# Fitting a minibinder to a Phycisphaerae nucleotidyltransferase

A surface that mixes oily side chains with acidic ones asks two things of a binder: cover the hydrocarbon, and leave the nearby charges with either water or a partner. This site on a nucleotidyltransferase from Phycisphaerae posed that problem, with leucine, isoleucine and phenylalanine lying among aspartates, glutamates and a stretch of loop backbone.

Target sequence: MVKQELTTRLRTAIEHSPYRPSIKSVAVFGSHLHGTAGPDSDIDVLIDFTPEATIGLLEFIEIQEQLTAALGRKVDLLTPQSLSKYFRNQVLHEAQPVYEA

Starting minibinder, 79 residues: MSKEDFKLLIKLAKALKKVRKGEATLPEALEEIGVSPSRYPKVIKFLEDNYDAWGEMNSKSEENKKLIKELIEEIKKAQ

Here is the predicted structure of the unmutated complex.
């Protein structure tokens, strides 16, 4: 289970993001999901964009930087499409939803 | 693409973003992420090997491909 404070901060950051209209969903996975993360561990965040979104690499980086600033920890932002087929299935199976448009 | 490969791609794109903003030269920005000139050939090969993979990740595939191509060309010029 991901800590409530972490999920609340992440959801709030998404809700105030100028990119919110492009964001379909956000979830957390990895060590924070399993309770093995330390206080300084990177946060693995899965983001899915709407079909209408015009988010390129530079905008993606800006979102990652905004989430990092909001959470006070490095956010490793990934999309389902950026993952290998095997890893993607594992991540989609275990990820904890945080935001849904 | 591995999670580590994706992270490296993001670091390289951030370096280019800094250069475009006038905050650093490309060699300076690359050095900040641990890429010294001796590693440039490996980084170029990495970008070439992953050129199409990033293009499949979102709706701006052609724009992303242009950015990666710019990265490759700028690193080659810095050699």
């Amino acid at each position: 289970m991901v800590k409530q404070e972490l999920t609340t901060r992440l959801r709030t950051a998404i809700e105030h993001s100028p990119y919110r209209p492009s964001i379909k969903s956000v979830a957390v996975f990895g060590s924070h999901l399993h309770g093995t993360a330390g206080p300084d561990s990177d946060i693995d965040v899965l983001i899915d964009f709407t079909p209408e979104a015009t988010i390129g690499l530079l905008e993606f980086i800006e979102i990652q930087e905004q989430l990092t600033a909001a959470l006070g920890r490095k956010v490793d932002l990934l999309t389902p499409q950026s993952l290998s087929k095997y890893f993607r299935n594992q991540v989609l199976h275990e990820a904890q939803p945080v935001y849904e448009a | 693409m591995s999670k580590e490969d994706f992270k490296l791609l993001i670091k390289l794109a951030k370096a280019l973003k800094k250069v475009r903003k006038g905050e650093a030269t490309l060699p300076e920005a690359l050095e900040e992420i641990g890429v010294s000139p001796s590693r440039y050939p490996k980084v170029i090969k990495f970008l070439e090997d992953n050129y199409d993979a990033w293009g499949e990740m979102n709706s701006k595939s052609e724009e992303n491909k242009k950015l990666i191509k710019e990265l490759i060309e700028e690193i080659k010029k810095a050699q």

Nothing here was measured: the structures were generated by computer, and the binding effects were predicted from them. Each mutant was built on the best design so far, called the baseline, and compared with it. All swaps were in the binder.

## Lys3 to His

This mutant looked like neither a better nor a worse predicted binder than the baseline. Lys3, in the first helix, had formed a salt bridge with target Asp44 and rested against target Leu78. Histidine lost the bridge, kept Leu78 and reached the target's Leu83 and Phe87. The extra nonpolar contact may have offset the lost charge pair. Lysine stayed.

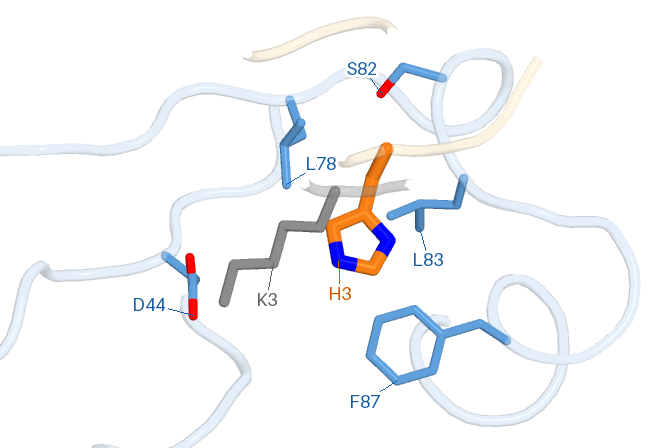
Lys3 to His near target Asp44, Leu78, Leu83 and Phe87, with the old side chain gray, the new one orange and the target's residues blue. Dashes in these pictures mark polar contacts in a single prediction; the text counts only contacts that most of the models share.

## Ser59 to His and Leu67 to Arg

Together, these swaps were predicted to hurt. Ser59, in a binder loop, had hydrogen-bonded to the backbone of target Ala53, while Leu67, in the fourth helix, lay against target Leu57 and Leu58. The mutant could not be placed reliably on the target, so its contacts were unknown. A bulky ring by the backbone or a charge by the leucines could have been responsible. Neither swap was kept.

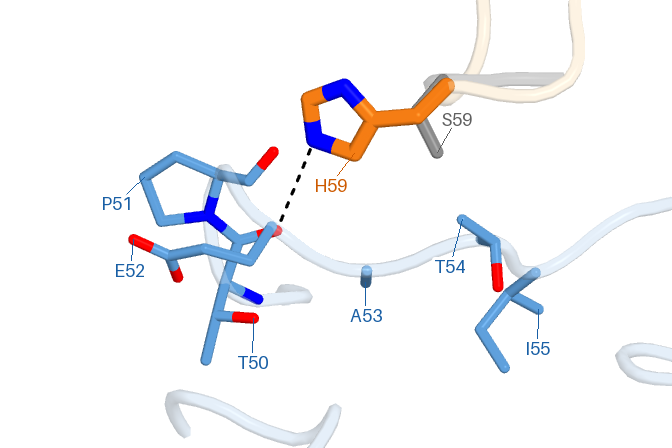
Ser59 to His beside the target stretch from Thr50 to Ile55.

## Ala13 to Met

Predicted binding strength came out higher than the baseline's. Both side chains touched target Leu57 from the first helix, but methionine is longer and more flexible, and probably covered the leucine more fully. Elsewhere, binder Lys3 reached target Phe87, while the binder loop lost contacts with the target's Ala53, Ile55 and Ser82. The Met13 mutant became the baseline.

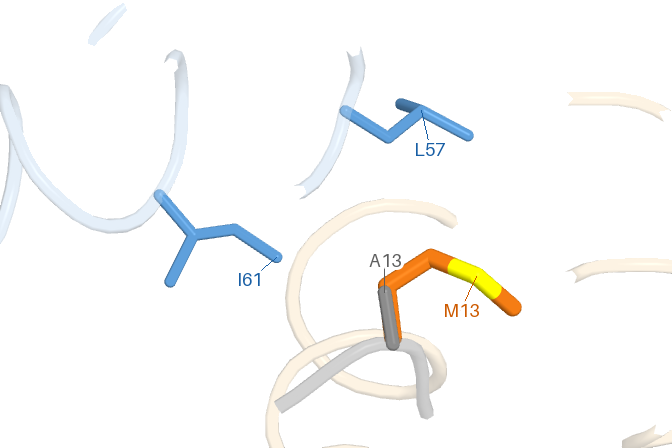
Ala13 to Met with target Leu57 and Ile61.

## Lys17 to Glu and Ser59 to Glu

This pair disfavored binding in the model. Lys17, in the first helix, had made a salt bridge with target Glu65, and the swap put two negative charges close together instead. Binder position 59 only grazed the target before and after, and binder Lys14 gained contact with Glu65. Repulsion was the likeliest cause, though the swaps were not tested separately. Both were dropped.

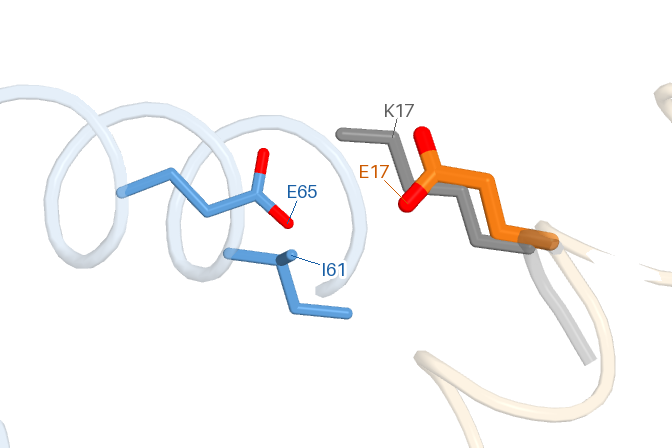
Lys17 to Glu with target Ile61 and Glu65.

## Lys11 to Arg

Here the takeaway was that predicted binding held steady. Lys11, in the first helix, sat near target Lys74, and arginine left the same like charges side by side. The baseline kept its lysine.

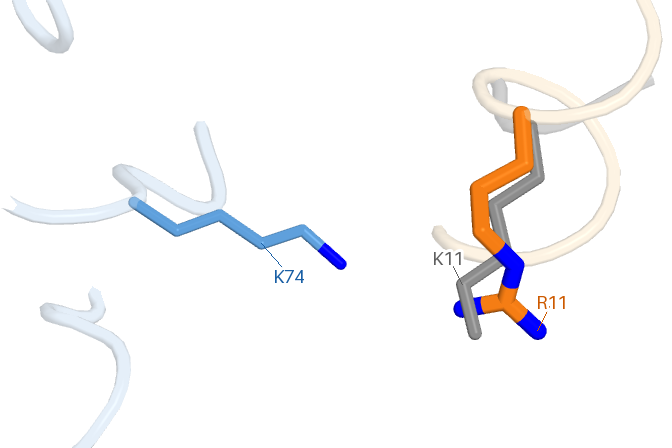
Lys11 to Arg near target Lys74.

## Phe6 to Leu

The Leu6 mutant was predicted to lose affinity. From the first helix, the phenylalanine ring had spanned the target's Phe60, Leu78 and Ser82, whereas leucine reached only Leu78. Binder Ile10 and Met57 picked up contacts, and binder Lys7 lost a salt bridge to target Asp44. Being hydrophobic was apparently not enough without the ring's breadth, and Phe6 stayed.

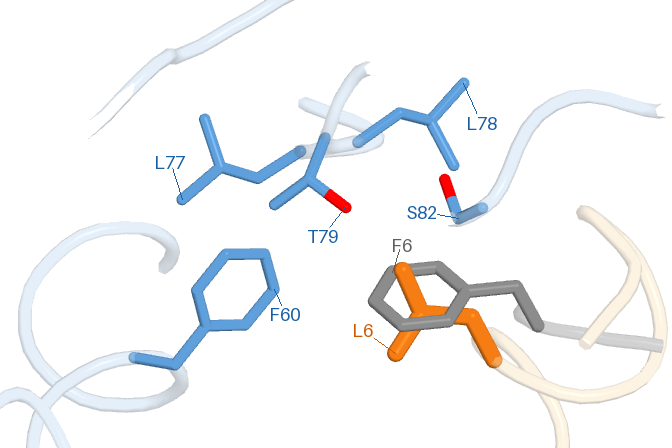
Phe6 to Leu with target Phe60, Leu78 and Ser82.

## Ile10 to Leu

In the model, this mutant looked about as good a binder as the baseline. Either isomer met target Phe60 from the first helix, suggesting that the position of the branch mattered little. The bridge from binder Lys7 to target Asp44 disappeared here too, without evident cost. Isoleucine was retained.

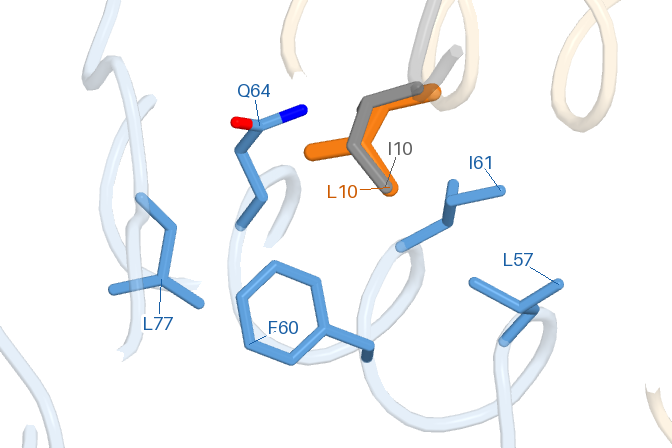
Ile10 to Leu with target Leu57, Phe60 and Ile61.

## Lys17 to Arg

This swap was predicted to help. Arginine preserved the salt bridge with target Glu65 and also leaned against target Leu58, while binder Ile10 gained contact with target Ile61. Its long side chain and flat, charged tip plausibly suited a spot where an acid bordered nonpolar surface. Arg17 joined Met13 in the baseline.

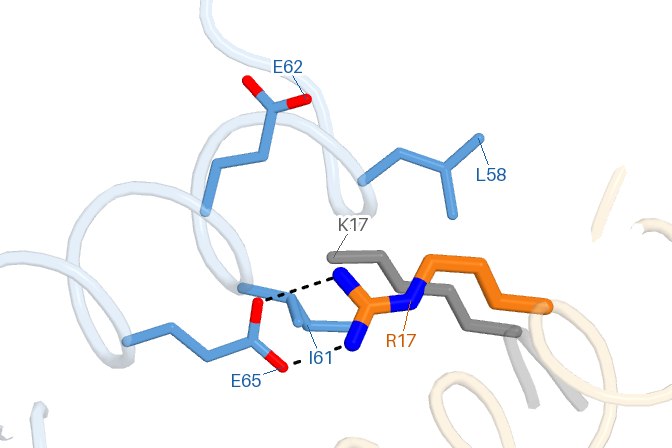
Lys17 to Arg with target Leu58, Ile61 and Glu65.

## Asn64 to Arg

Computed binding strength fell far below the baseline's. Asn64, in the fourth helix, had nestled against target Gly56 and Leu57 and hydrogen-bonded to the Leu57 backbone. Arginine only brushed Leu57. The binder loop suffered too: Asn58 lost its hydrogen bond to target Ile55, and Lys60 its salt bridge to target Glu59. This close approach to the backbone seemed to need a short hydrogen-bonding side chain. The swap was discarded.

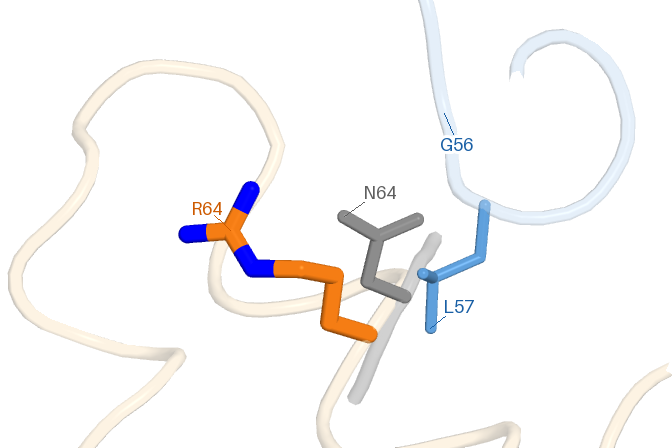
Asn64 to Arg with target Gly56 and Leu57.

## Lys7 to Asp

Aspartate at this first-helix position disfavored predicted binding. Lys7 had lain against target Asp76 in a salt bridge, so reversing the charge probably turned attraction into repulsion. A new contact between binder Met57 and target Ser82 did not make up the difference, and lysine stayed.

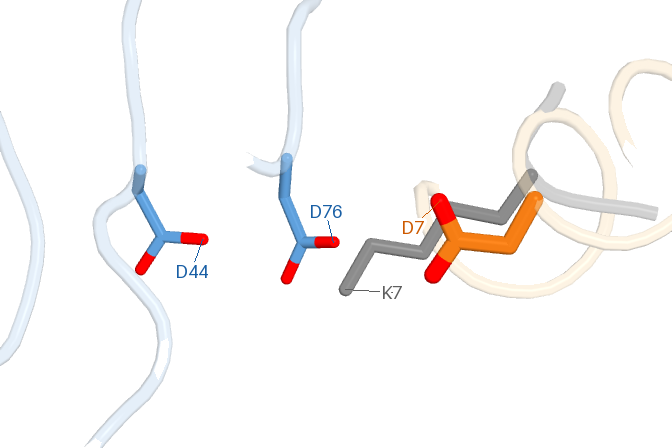
Lys7 to Asp with target Asp44 and Asp76.

## Lys60 to Asn

The prediction for this swap was that binding held steady. In the binder loop, asparagine kept lysine's contacts with target Thr54 and Gly56 but gave up the salt bridge to target Glu59. That bridge may have been worth little, as is common for charge pairs exposed to water. The baseline was unchanged.

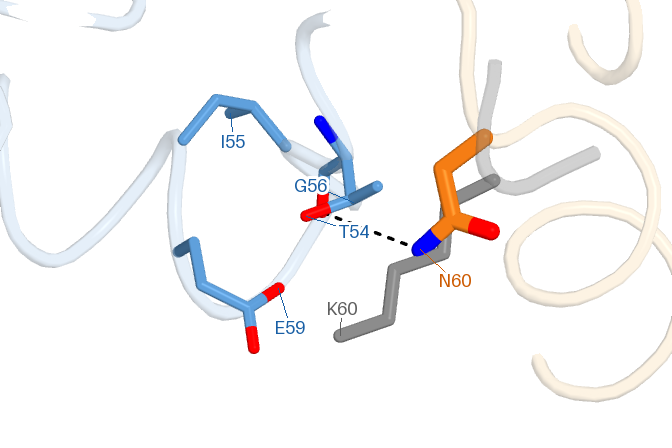
Lys60 to Asn with target Thr54, Gly56 and Glu59.

## Asn58 to Gln

The Gln58 mutant kept its predicted affinity. Asn58, also in the binder loop, had hydrogen-bonded to the backbone of target Ile55, while the longer glutamine found no lasting partner. The bond therefore appeared dispensable. The swap was not adopted.

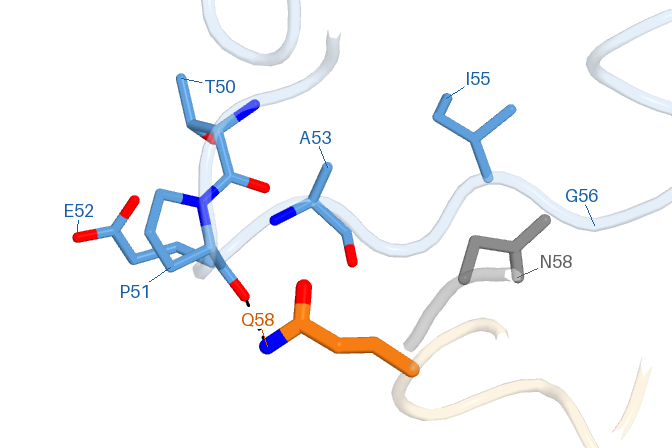
Asn58 to Gln near target Ala53, Ile55 and Gly56.

## Met57 to Lys

This mutant looked no stronger or weaker than the baseline in the model. The loop methionine had only skimmed target Thr79 and Gln81, so there was little to lose when lysine made no consistent contact. Binder Trp54 gained a hydrogen bond to the backbone of target Ile55, to no clear benefit. Met57 remained.

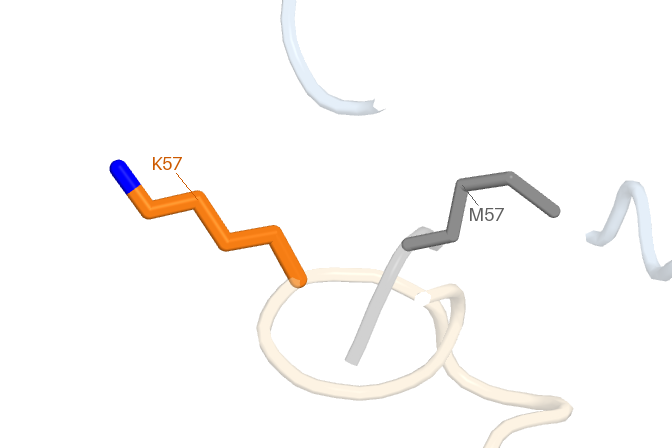
Met57 to Lys, with the old binder laid onto the new pose and no target residue close enough to be drawn.

## Phe6 to His and Lys14 to Gln

These first-helix swaps were predicted to hurt. Histidine still touched target Phe60 and Leu78, and added hydrogen bonds to target Ser82 and the backbone of target Leu77. Gln14 lay against target Ile61 as lysine had. Elsewhere, binder Ile10 lost Ile61 and binder Trp54 reached Ser82.

Burying a polar ring means stripping away its water, which the new bonds may not have repaid. The glutamine could also have contributed, and neither swap was kept.

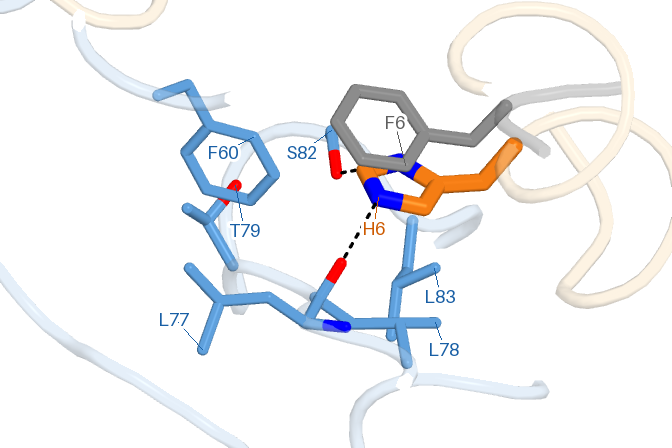
Phe6 to His with target Phe60, Leu77, Leu78 and Ser82.

## Leu9 to Tyr

Modelled binding strength was lower than the baseline's. Leu9, in the first helix, had scarcely reached target Leu57. Tyrosine made fuller contact, but binder Ile10 lost touch with target Ile61. The larger ring may have nudged the helix out of position, though the contacts did not settle this. Leucine stayed.

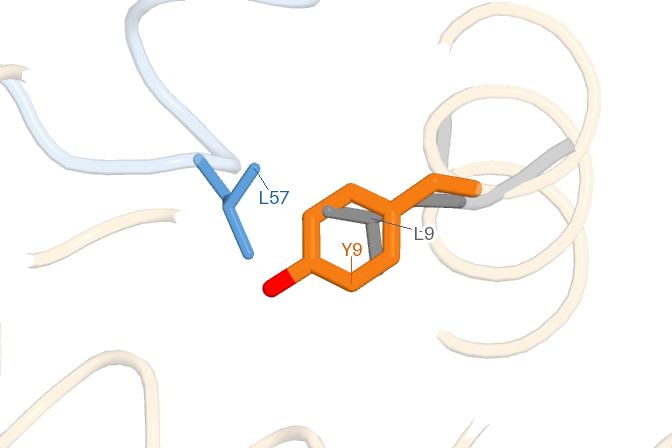
Leu9 to Tyr beside target Leu57.

## Asn58 to Phe and Asn64 to Asp

This pair favored binding in the model. Phe58 traded asparagine's backbone hydrogen bond for a broad, largely nonpolar seat among the target's Phe49, Ile55, Gly56, Leu57, Phe60 and Thr79. Asp64, close to asparagine in shape, preserved the contacts with target Gly56 and Leu57, including the backbone hydrogen bond. Nearby, binder Ser59 gained hydrogen bonds to the backbone of target Ile55, and binder Met57 reached target Ser82.

Burial of the new ring was an appealing explanation, but aspartate is also a strong hydrogen-bond acceptor, and neither swap was tested alone. Both entered the baseline.

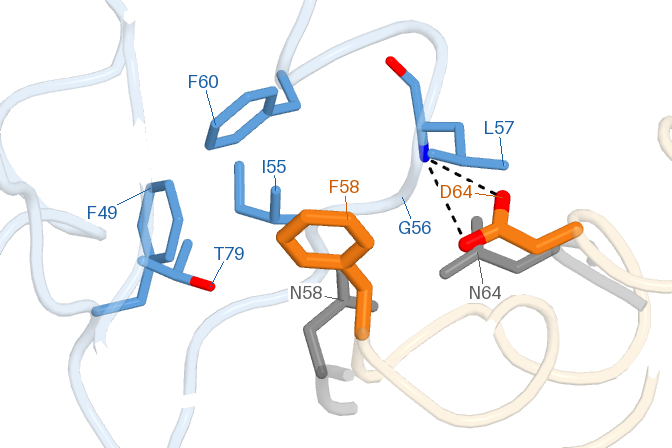
Asn58 to Phe and Asn64 to Asp with target Phe49, Ile55, Gly56, Leu57, Phe60 and Thr79.

## Leu9 to Gly and Lys14 to Asn

With these swaps, predicted binding held steady. Glycine gave up Leu9's marginal touch on target Leu57, and Asn14 maintained contact with target Ile61. Among other shifts, binder Arg17 exchanged its bridge to target Glu65 for contact with Ile61, while binder Lys7 gained a bridge to target Asp44. Gains and losses may have cancelled. Neither swap was carried forward.

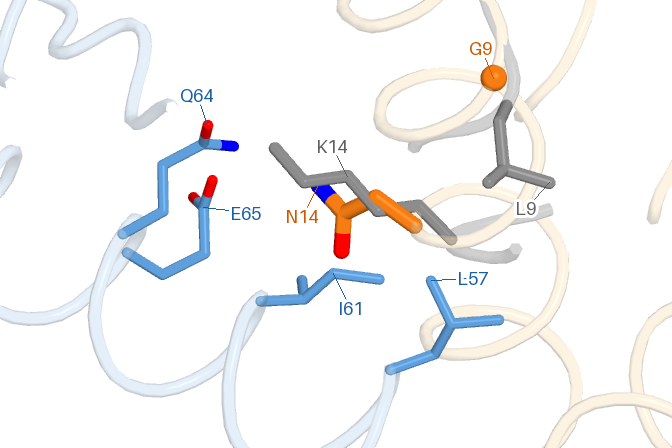
Lys14 to Asn and Leu9 to Gly with target Leu57, Ile61 and Glu65.

## Lys60 to Tyr

The Tyr60 mutant lost affinity in the prediction. In this baseline, Lys60 had run along target Thr54, Ile55 and Gly56, with a salt bridge to target Glu59 and a backbone hydrogen bond to Ile55. Tyrosine retained only Gly56, and binder Ser59 also lost its backbone-to-backbone bond with Ile55. Since asparagine had been tolerated earlier, a bulky ring disturbing the loop was a likelier cause than the missing charge. Lys60 stayed.

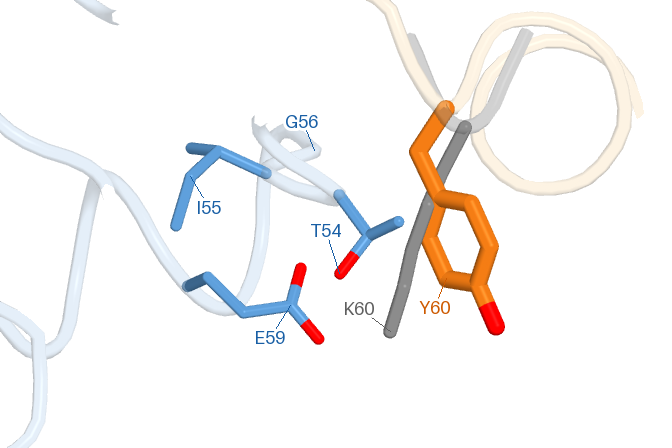
Lys60 to Tyr with target Thr54, Ile55, Gly56 and Glu59.

## Lys14 to Asn

On its own, this swap left a binder predicted to be about equal to the baseline. Asparagine again touched target Ile61, binder Arg17 again traded target Glu65 for Ile61, and binder Lys7 reached target Asp44. Binder Met1 and Lys60 each lost an interaction. The matching outcome with and without Gly9 suggested that Leu9's side chain added little. The swap was not kept.

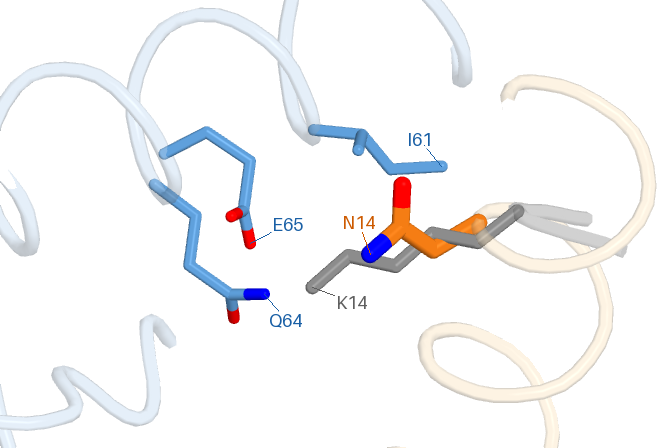
Lys14 to Asn with target Ile61, Gln64 and Glu65.

## The resulting design

The best design carried Ala13 to Met, Lys17 to Arg, Asn58 to Phe and Asn64 to Asp. It was predicted to bind far better than the starting minibinder, with a confidently modelled interface.

Final sequence: MSKEDFKLLIKLMKALRKVRKGEATLPEALEEIGVSPSRYPKVIKFLEDNYDAWGEMFSKSEEDKKLIKELIEEIKKAQ

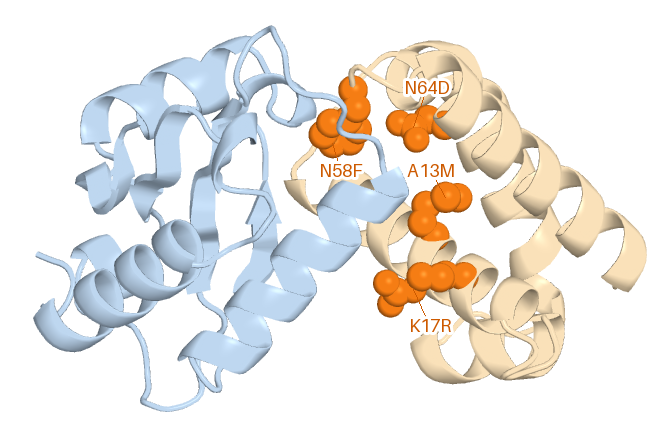
The whole final complex, with the target pale blue, the binder pale orange and the side chains that differ from the start as orange spheres.

## What this target wants from a binder

The predictions favored covering the target's nonpolar patch around Leu57, Phe60, Ile61 and Leu78. On the binder, that meant phenylalanine at position 6, isoleucine or leucine at 10, and methionine over alanine at 13. Phenylalanine at 58, reaching toward target Phe49, was favored in combination with aspartate at 64.

Beside the target's acids, they favored positive side chains: lysine at binder position 7 facing Asp76, and arginine at 17 near Glu65 and Leu58. Individual salt bridges could be lost without a predicted penalty, but both mutants that set acid against acid fared worse.

Along the target backbone from Ala53 to Leu57, the predictions favored a close fit, with a short hydrogen-bond acceptor at binder position 64, serine left at 59, and lysine or asparagine at 60. Binder positions 3, 11, 14 and 57 tolerated the single swaps tried. The models argued against leucine at 6, tyrosine at 9 or 60, histidine at 59 combined with arginine at 67, and above all arginine at 64.